Engineer: A tryptophan, the first in a run of three aromatic residues, stands out at this site on a polyketide cyclase/dehydrase from Microthrixaceae.

The target sequence is: MSRIELTVDVKADVASTWGVLADVGHHDRWMEDAVSIRFEGSRRSGEGTIFFAATRVGPFRTTDRMVVTEWVDEQRMAVRHEGAVTGTGVFSLEPRDGGGTTVRWSEQLEFPWWFGGPPAQVLARPFLMWVWRRNLSNLARLVDAGPAV

The starting minibinder, 79 residues long, is: GKFTKRQLVAIAAVSALIAVLEVSAETGEEIDIQDPERILRKLLKYAKSPPAKRATAMYARAYKVLKEYGDQDGELELN

This is the structural model for those sequences.
Amino acid sequence: MSRIELTVDVKADVASTWGVLADVGHHDRWMEDAVSIRFEGSRRSGEGTIFFAATRVGPFRTTDRMVVTEWVDEQRMAVRHEGAVTGTGVFSLEPRDGGGTTVRWSEQLEFPWWFGGPPAQVLARPFLMWVWRRNLSNLARLVDAGPAV
Amino acid sequence: GKFTKRQLVAIAAVSALIAVLEVSAETGEEIDIQDPERILRKLLKYAKSPPAKRATAMYARAYKVLKEYGDQDGELELN
Repeated sequence: MSRIELTVDVKADVASTWGVLADVGHHDRWMEDAVSIRFEGSRRSGEGTIFFAATRVGPFRTTDRMVVTEWVDEQRMAVRHEGAVTGTGVFSLEPRDGGGTTVRWSEQLEFPWWFGGPPAQVLARPFLMWVWRRNLSNLARLVDAGPAV
Repeated sequence: GKFTKRQLVAIAAVSALIAVLEVSAETGEEIDIQDPERILRKLLKYAKSPPAKRATAMYARAYKVLKEYGDQDGELELN
């Protein structure tokens, strides 16, 4: 299995950073590959939240059902991917010495065999890291922009 | 020739990537990856240039073998 783990440091405190991450319905504000997010049912946060994420990366498109499997306020959110590409994504937050927050994003993905399976996962890794590094940079900018100050 | 399942999966993945990139550059079409039959049908419909057609043909060949015979042990024939 191919695992990708990236970090970014932001100036905002954990509570402010979590406020952006916990707003699942607006993840498209910082995820460039996210086209739309639609919830299933009435739950919008916490464990058991279900949403459909439509994503586009270059010429490729997919809509995957996502299930939040872990939710610890201001600390951790885990999401299971249920679609053509399956796996688990985890966001975690740690306060930094001297202020600010480190955001960690870990993804463990499985490609379907008709899209290359494990060998393709390895070959795609540098490209996926590039895309997700950009997403984390956007997240940092969004979080650190904050409310108008 | 004969290939392991892993080699055929790699052939299919690379061929699909090339075909999708060529078709997208030529037509602007986006490819939904959730359904491999729809991937193939769309590539067959829209591939016009020789590189796109060659990549599409290779994907179709590898995918067909994997779909029909991919659970068998040993090497698989790619005609």

How do they meet?

Analyst: The structures and outcomes here are all computed predictions, with no binding measurements behind them. The binder's loop around I31 and I33 pairs backbone to backbone with target P59 and R61. Its first helix lies against target P59, F60 and G116, its second meets target W114, and its third rests on that tryptophan, target W113.

Engineer: Each step mutates the current lead, meaning the best binder so far, and residues are the binder's unless assigned to the target. What does Q34->V do?

Analyst: The ranking hardly moves. In the loop, Q34 hydrogen-bonds to target T62, D64 and the T63 backbone, whereas valine only grazes target A84 and W114. I33 also loses a hydrogen bond to target W114, while I39 gains packing there, perhaps compensating. The starting design stays.

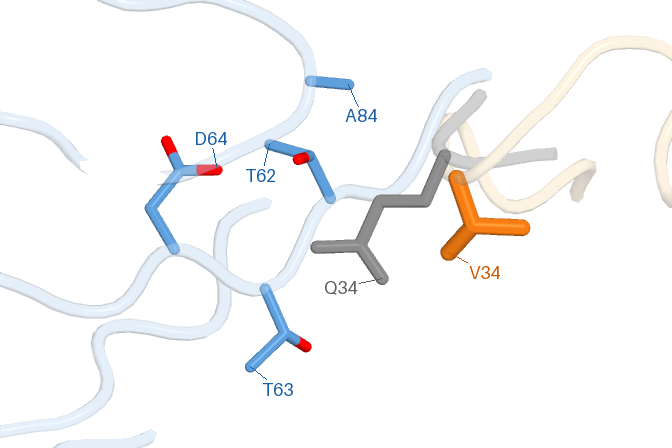
Q34->V near target T62, T63, D64 and A84, with the old side chain gray, the new one orange and target residues blue. Only one of the repeated predictions is pictured each time, with dashes for its possible hydrogen bonds; the description keeps to bonds found in a majority of the models.

Engineer: What about S24->F, in the first helix?

Analyst: Predicted affinity is about the same, so serine stays. Both residues rest against target P59, and the much larger ring finds no additional partner.

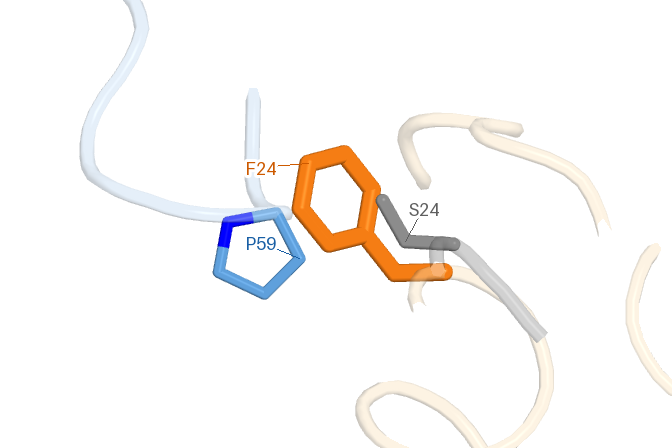
S24->F beside target P59.

Engineer: And I31->F, in the loop?

Analyst: That is a large predicted gain, and it becomes the current lead. Phenylalanine keeps the backbone hydrogen bonds to target P59 and R61, and Q34 adds one to the backbone of target A84. The ring may help seat the loop, but it makes no steady new contact itself, so the size of the gain is largely unexplained.

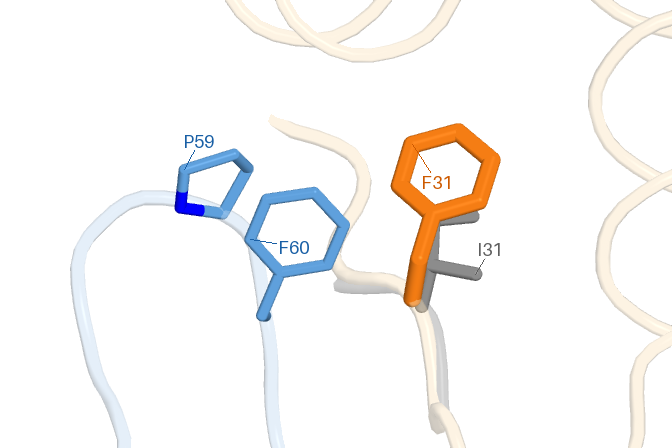
I31->F with target P59 and F60.

Engineer: How does D35->W fare?

Analyst: It ranks level with the current lead and is dropped. Neither residue at this loop position holds a contact with the target. Elsewhere, V9 picks up target W113 and I33 target A84, while L21 leaves target P59 and Y63 leaves target W114.

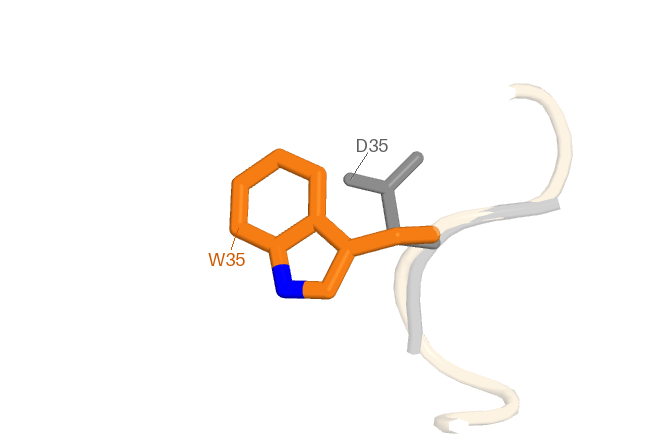
D35->W, with no target residue close enough to draw.

Engineer: What happens with I33->L/Y59->I?

Analyst: Predicted affinity falls sharply, and neither is kept. Like isoleucine, L33 sits among target F60, T62 and F115 and pairs with the backbone of target R61. In the third helix, replacing Y59 removes its hydrogen bond to the backbone of target W114, and Q34 loses its bond to target A84. The missing hydroxyl or leucine's different branching could be responsible; this step cannot separate them.

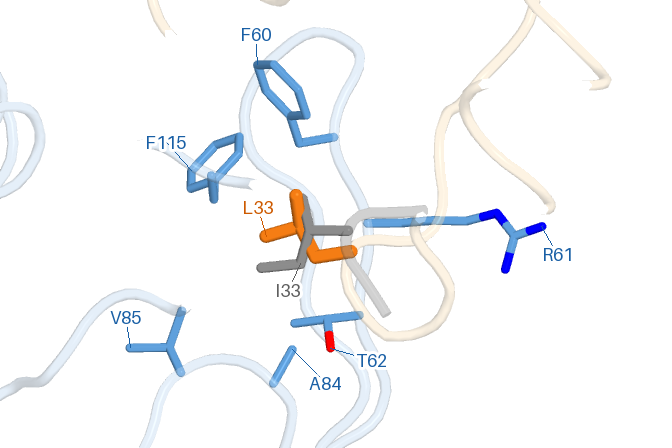
I33->L among target F60, R61, T62 and F115.

Engineer: And S24->L/F31->W?

Analyst: The pair ranks lower and is set aside. L24 still meets target P59, and W31 keeps the backbone pairing while adding contact with target F60. However, L17, V20 and V9 lose target F60, P59 and G116, respectively. The bulkier indole may crowd the first helix away, though leucine could contribute.

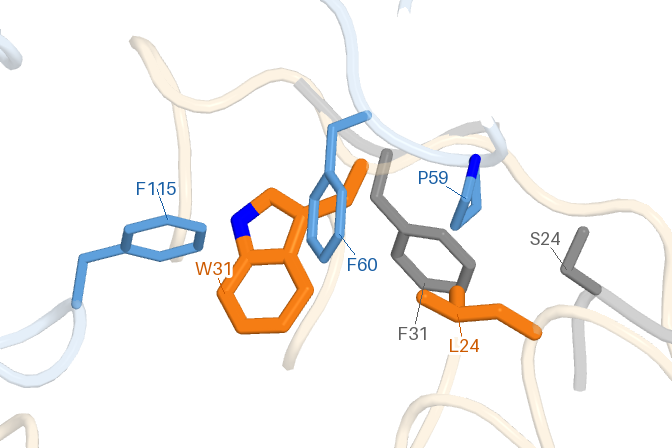
S24->L/F31->W near target P59, F60 and F115.

Engineer: What does R6->M do, early in the first helix?

Analyst: It is predicted to impair binding, so arginine stays. Methionine settles against target P119, which arginine only brushes. I33 gains target A84, and L66 replaces Y63 against target W114. These contacts don't explain the loss, although a charged residue may suit a position near solvent better.

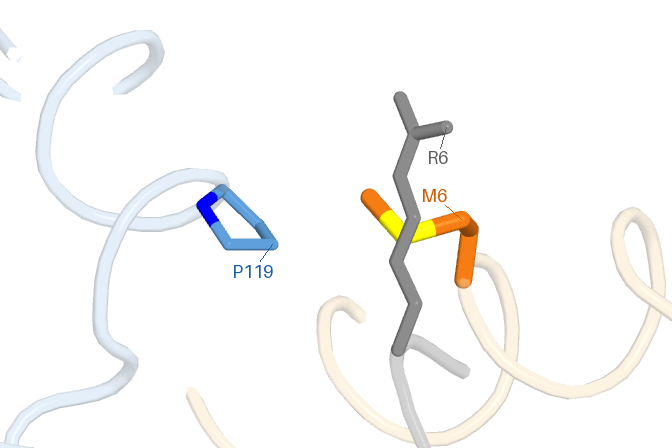
R6->M beside target P119.

Engineer: How about A10->L, a turn further along?

Analyst: There is no real predicted change, and the current lead holds. Alanine already fits against target P119, while the longer leucine only skims target P119 and L123.

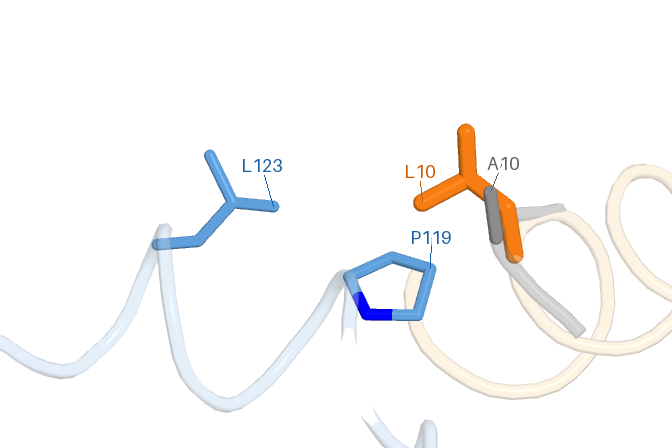
A10->L with target P119 and L123.

Engineer: And A10->I?

Analyst: This also ties with the current lead. Isoleucine preserves the contact with target P119 but reaches nothing new. Extra hydrophobic bulk seems to offer little here, and alanine remains.

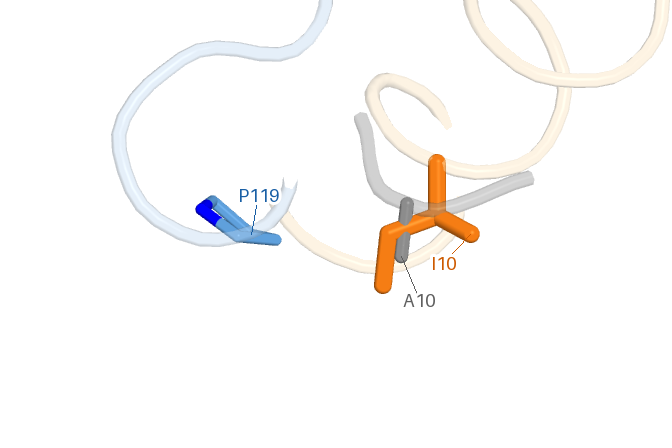
A10->I next to target P119.

Engineer: What comes of I33->W/L66->V?

Analyst: A predicted loss, so both are discarded. W33 keeps target F60 and F115, trades target T62 for R61 and W114, and adds hydrogen bonds to target P59 and W114. V66 still touches target W113. But the binder shifts: A13 and A16 meet target W113 and V14 meets target P119, while V9 leaves target G116 and V20 leaves target P59 and F60. Tryptophan may be too large for the original fit, though its effect isn't isolated.

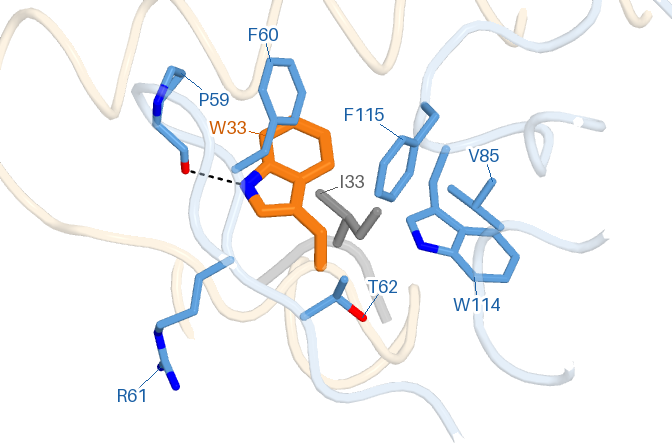
I33->W among target P59, F60, R61, T62, W114 and F115.

Engineer: What about K67->I, in the third helix?

Analyst: Predicted affinity holds steady, and lysine is retained. Either side chain lies against target W113, plausibly because lysine's hydrocarbon stretch already supplies a nonpolar surface. V9 gains target W113 as Y63 loses target W114.

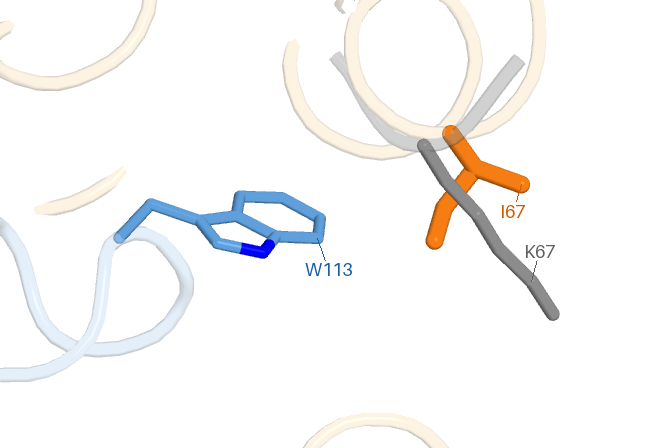
K67->I beside target W113.

Engineer: And A10->R/F31->L?

Analyst: That ranks far lower and goes no further. Arginine gives up alanine's contact with target P119, while L31 retains the backbone pairing. V9 moves from target G116 to W113, L21 loses target P59, and Y63 loses target W114. Since phenylalanine far outranks isoleucine at 31, removing the ring is a likely cause, but the long, charged R10 may share the blame.

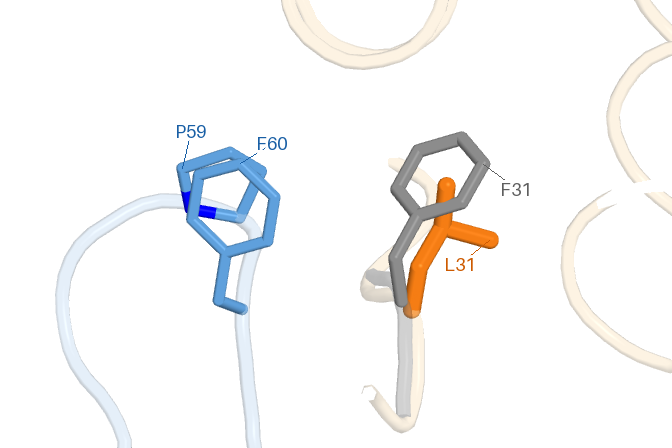
F31->L with target P59 and F60.

Engineer: How does E30->Q compare?

Analyst: It comes out about even, so glutamate stays. The loop loses its salt bridges to target R56 and R61, but glutamine still lies against both. Exposed charge pairs often contribute little because water competes for them, which may apply here.

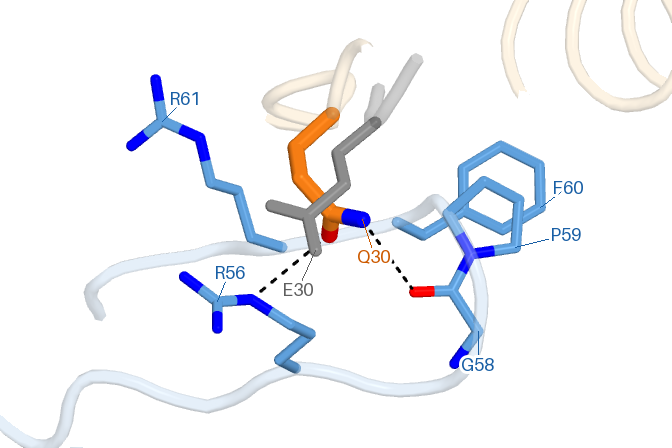
E30->Q near target R56, P59 and R61.

Engineer: What does A12->I do, in the first helix?

Analyst: Predicted affinity rises, making this the current lead. Alanine has no lasting target contact, whereas isoleucine reaches target W114 and G116. Neighbouring A13 also gains target P119 and A120. The larger side chain probably fills empty space beside the target's aromatic run, burying nonpolar surface.

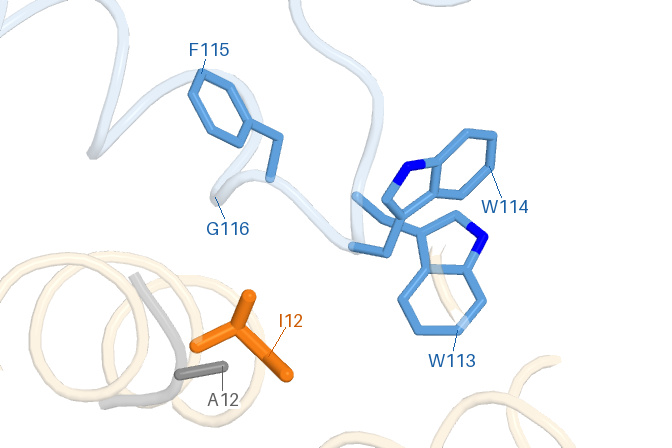
A12->I against target W113, W114, F115 and G116.

Engineer: With F31 and I12 in place, what about L17->V/D32->Y?

Analyst: The ranking is essentially unchanged, and neither carries forward. The shorter V17 loses target F60. In the loop, Y32 leans on target R61, where aspartate only grazes target R61 and T62, and Q34 adds packing against target T62. The effects may cancel, or each may be small.

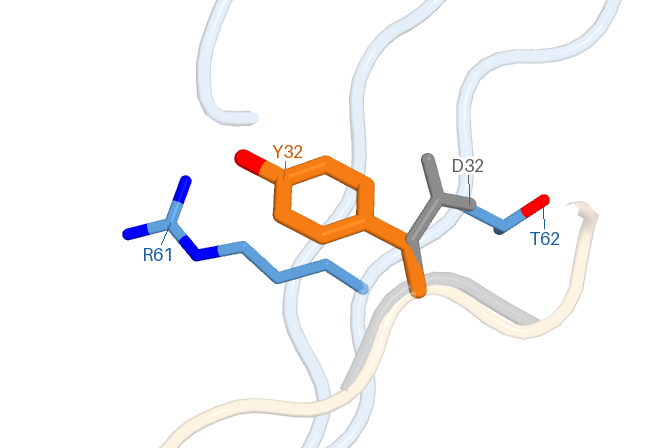
D32->Y beside target R61 and T62.

Engineer: And E30->Q on this lead?

Analyst: Again it is neutral in the predictions, and E30 remains. Glutamine replaces the salt bridges with a hydrogen bond to target R56 and lies along target R56, P59 and R61. The negative charge looks dispensable in both backgrounds.

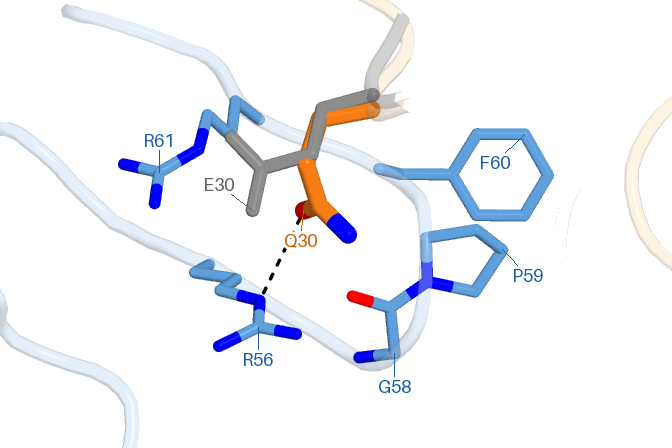
E30->Q with target R56, P59 and R61.

Engineer: What happens with V9->F?

Analyst: It ranks alongside the current lead and isn't adopted. Valine contacts target G116 and P119, while phenylalanine spans target W113, P118 and P119. K67 gains target W113, but A13 loses target G116 and P119, so the ring appears mainly to redistribute packing.

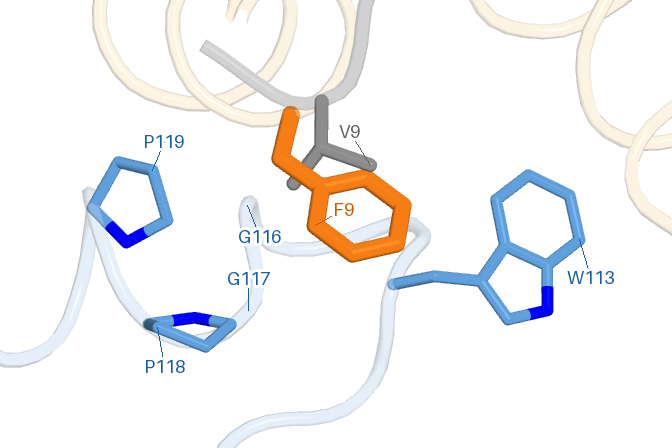
V9->F near target W113, G116, P118 and P119.

Engineer: And V9->Q/A16->L?

Analyst: Together they are predicted to improve binding, and both join the current lead. Q9 keeps valine's contacts with target G116 and P119, while L16 reaches target F115, which alanine doesn't. R6 settles onto target P118 and P119 and K67 onto target W113, although A13 loses target G116 and P119. Leucine against an aromatic ring is a plausible source of the gain, but neither mutation appears alone.

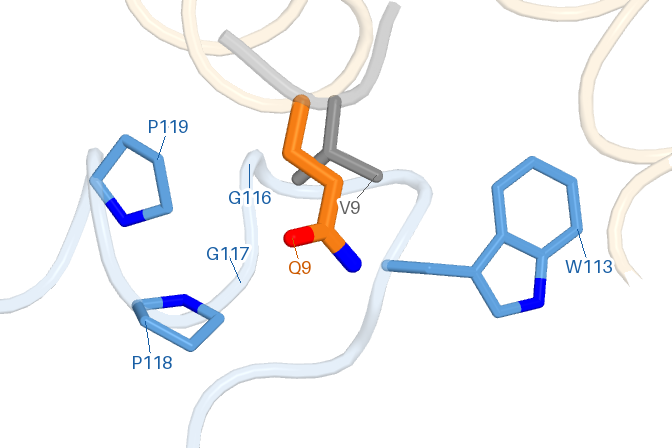
V9->Q near target W113, G116, P118 and P119.

Engineer: How does A13->W fare?

Analyst: Predicted affinity is little changed, so alanine stays. Tryptophan extends the contact with target A120 to target F115, L123 and A124, but I12 loses target W113. Covering more surface brings no evident advantage here.

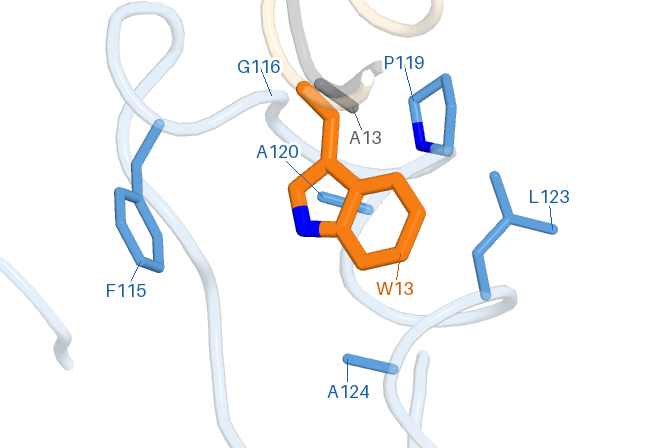
A13->W among target F115, A120, L123 and A124.

Engineer: Which design is best overall?

Analyst: The one carrying V9->Q/A12->I/A16->L/I31->F. It ranks far higher than the start, and its interface is predicted with confidence.

Its sequence is: GKFTKRQLQAIIAVSLLIAVLEVSAETGEEFDIQDPERILRKLLKYAKSPPAKRATAMYARAYKVLKEYGDQDGELELN

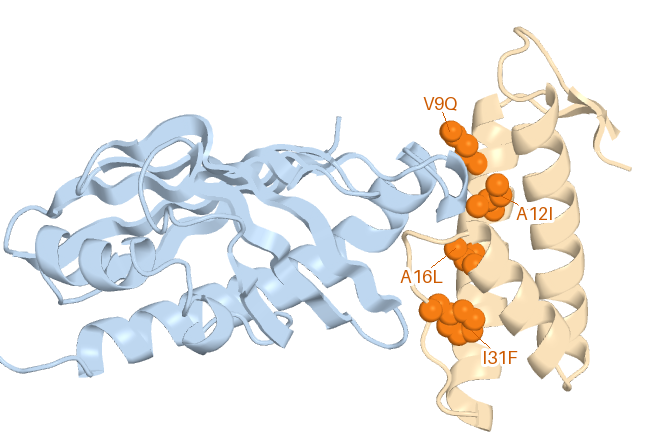
The final complex, with the target pale blue, the binder pale orange and the side chains that differ from the start as orange spheres.

Engineer: So what does this target want from a binder?

Analyst: The predictions favor a loop paired with the backbone of target P59 and R61, with phenylalanine at 31 and isoleucine at 33, the latter tucked among target F60, T62 and F115. On the first helix, they favor medium-sized hydrophobic residues facing the target's aromatic run: isoleucine at 12, and leucine at 16 in combination with glutamine at 9. The best design also keeps Y59 bonded to the backbone of target W114, with Y63, L66 and K67 against target W113.

They disfavor methionine in place of R6. Tryptophan or leucine at 31 or 33, arginine at 10 and loss of Y59 also look worth avoiding, though that evidence comes from paired mutations. Extra hydrophobic bulk alone at 9, 10, 13, 24 or 35 brings no predicted gain, and the charge at 30 appears optional.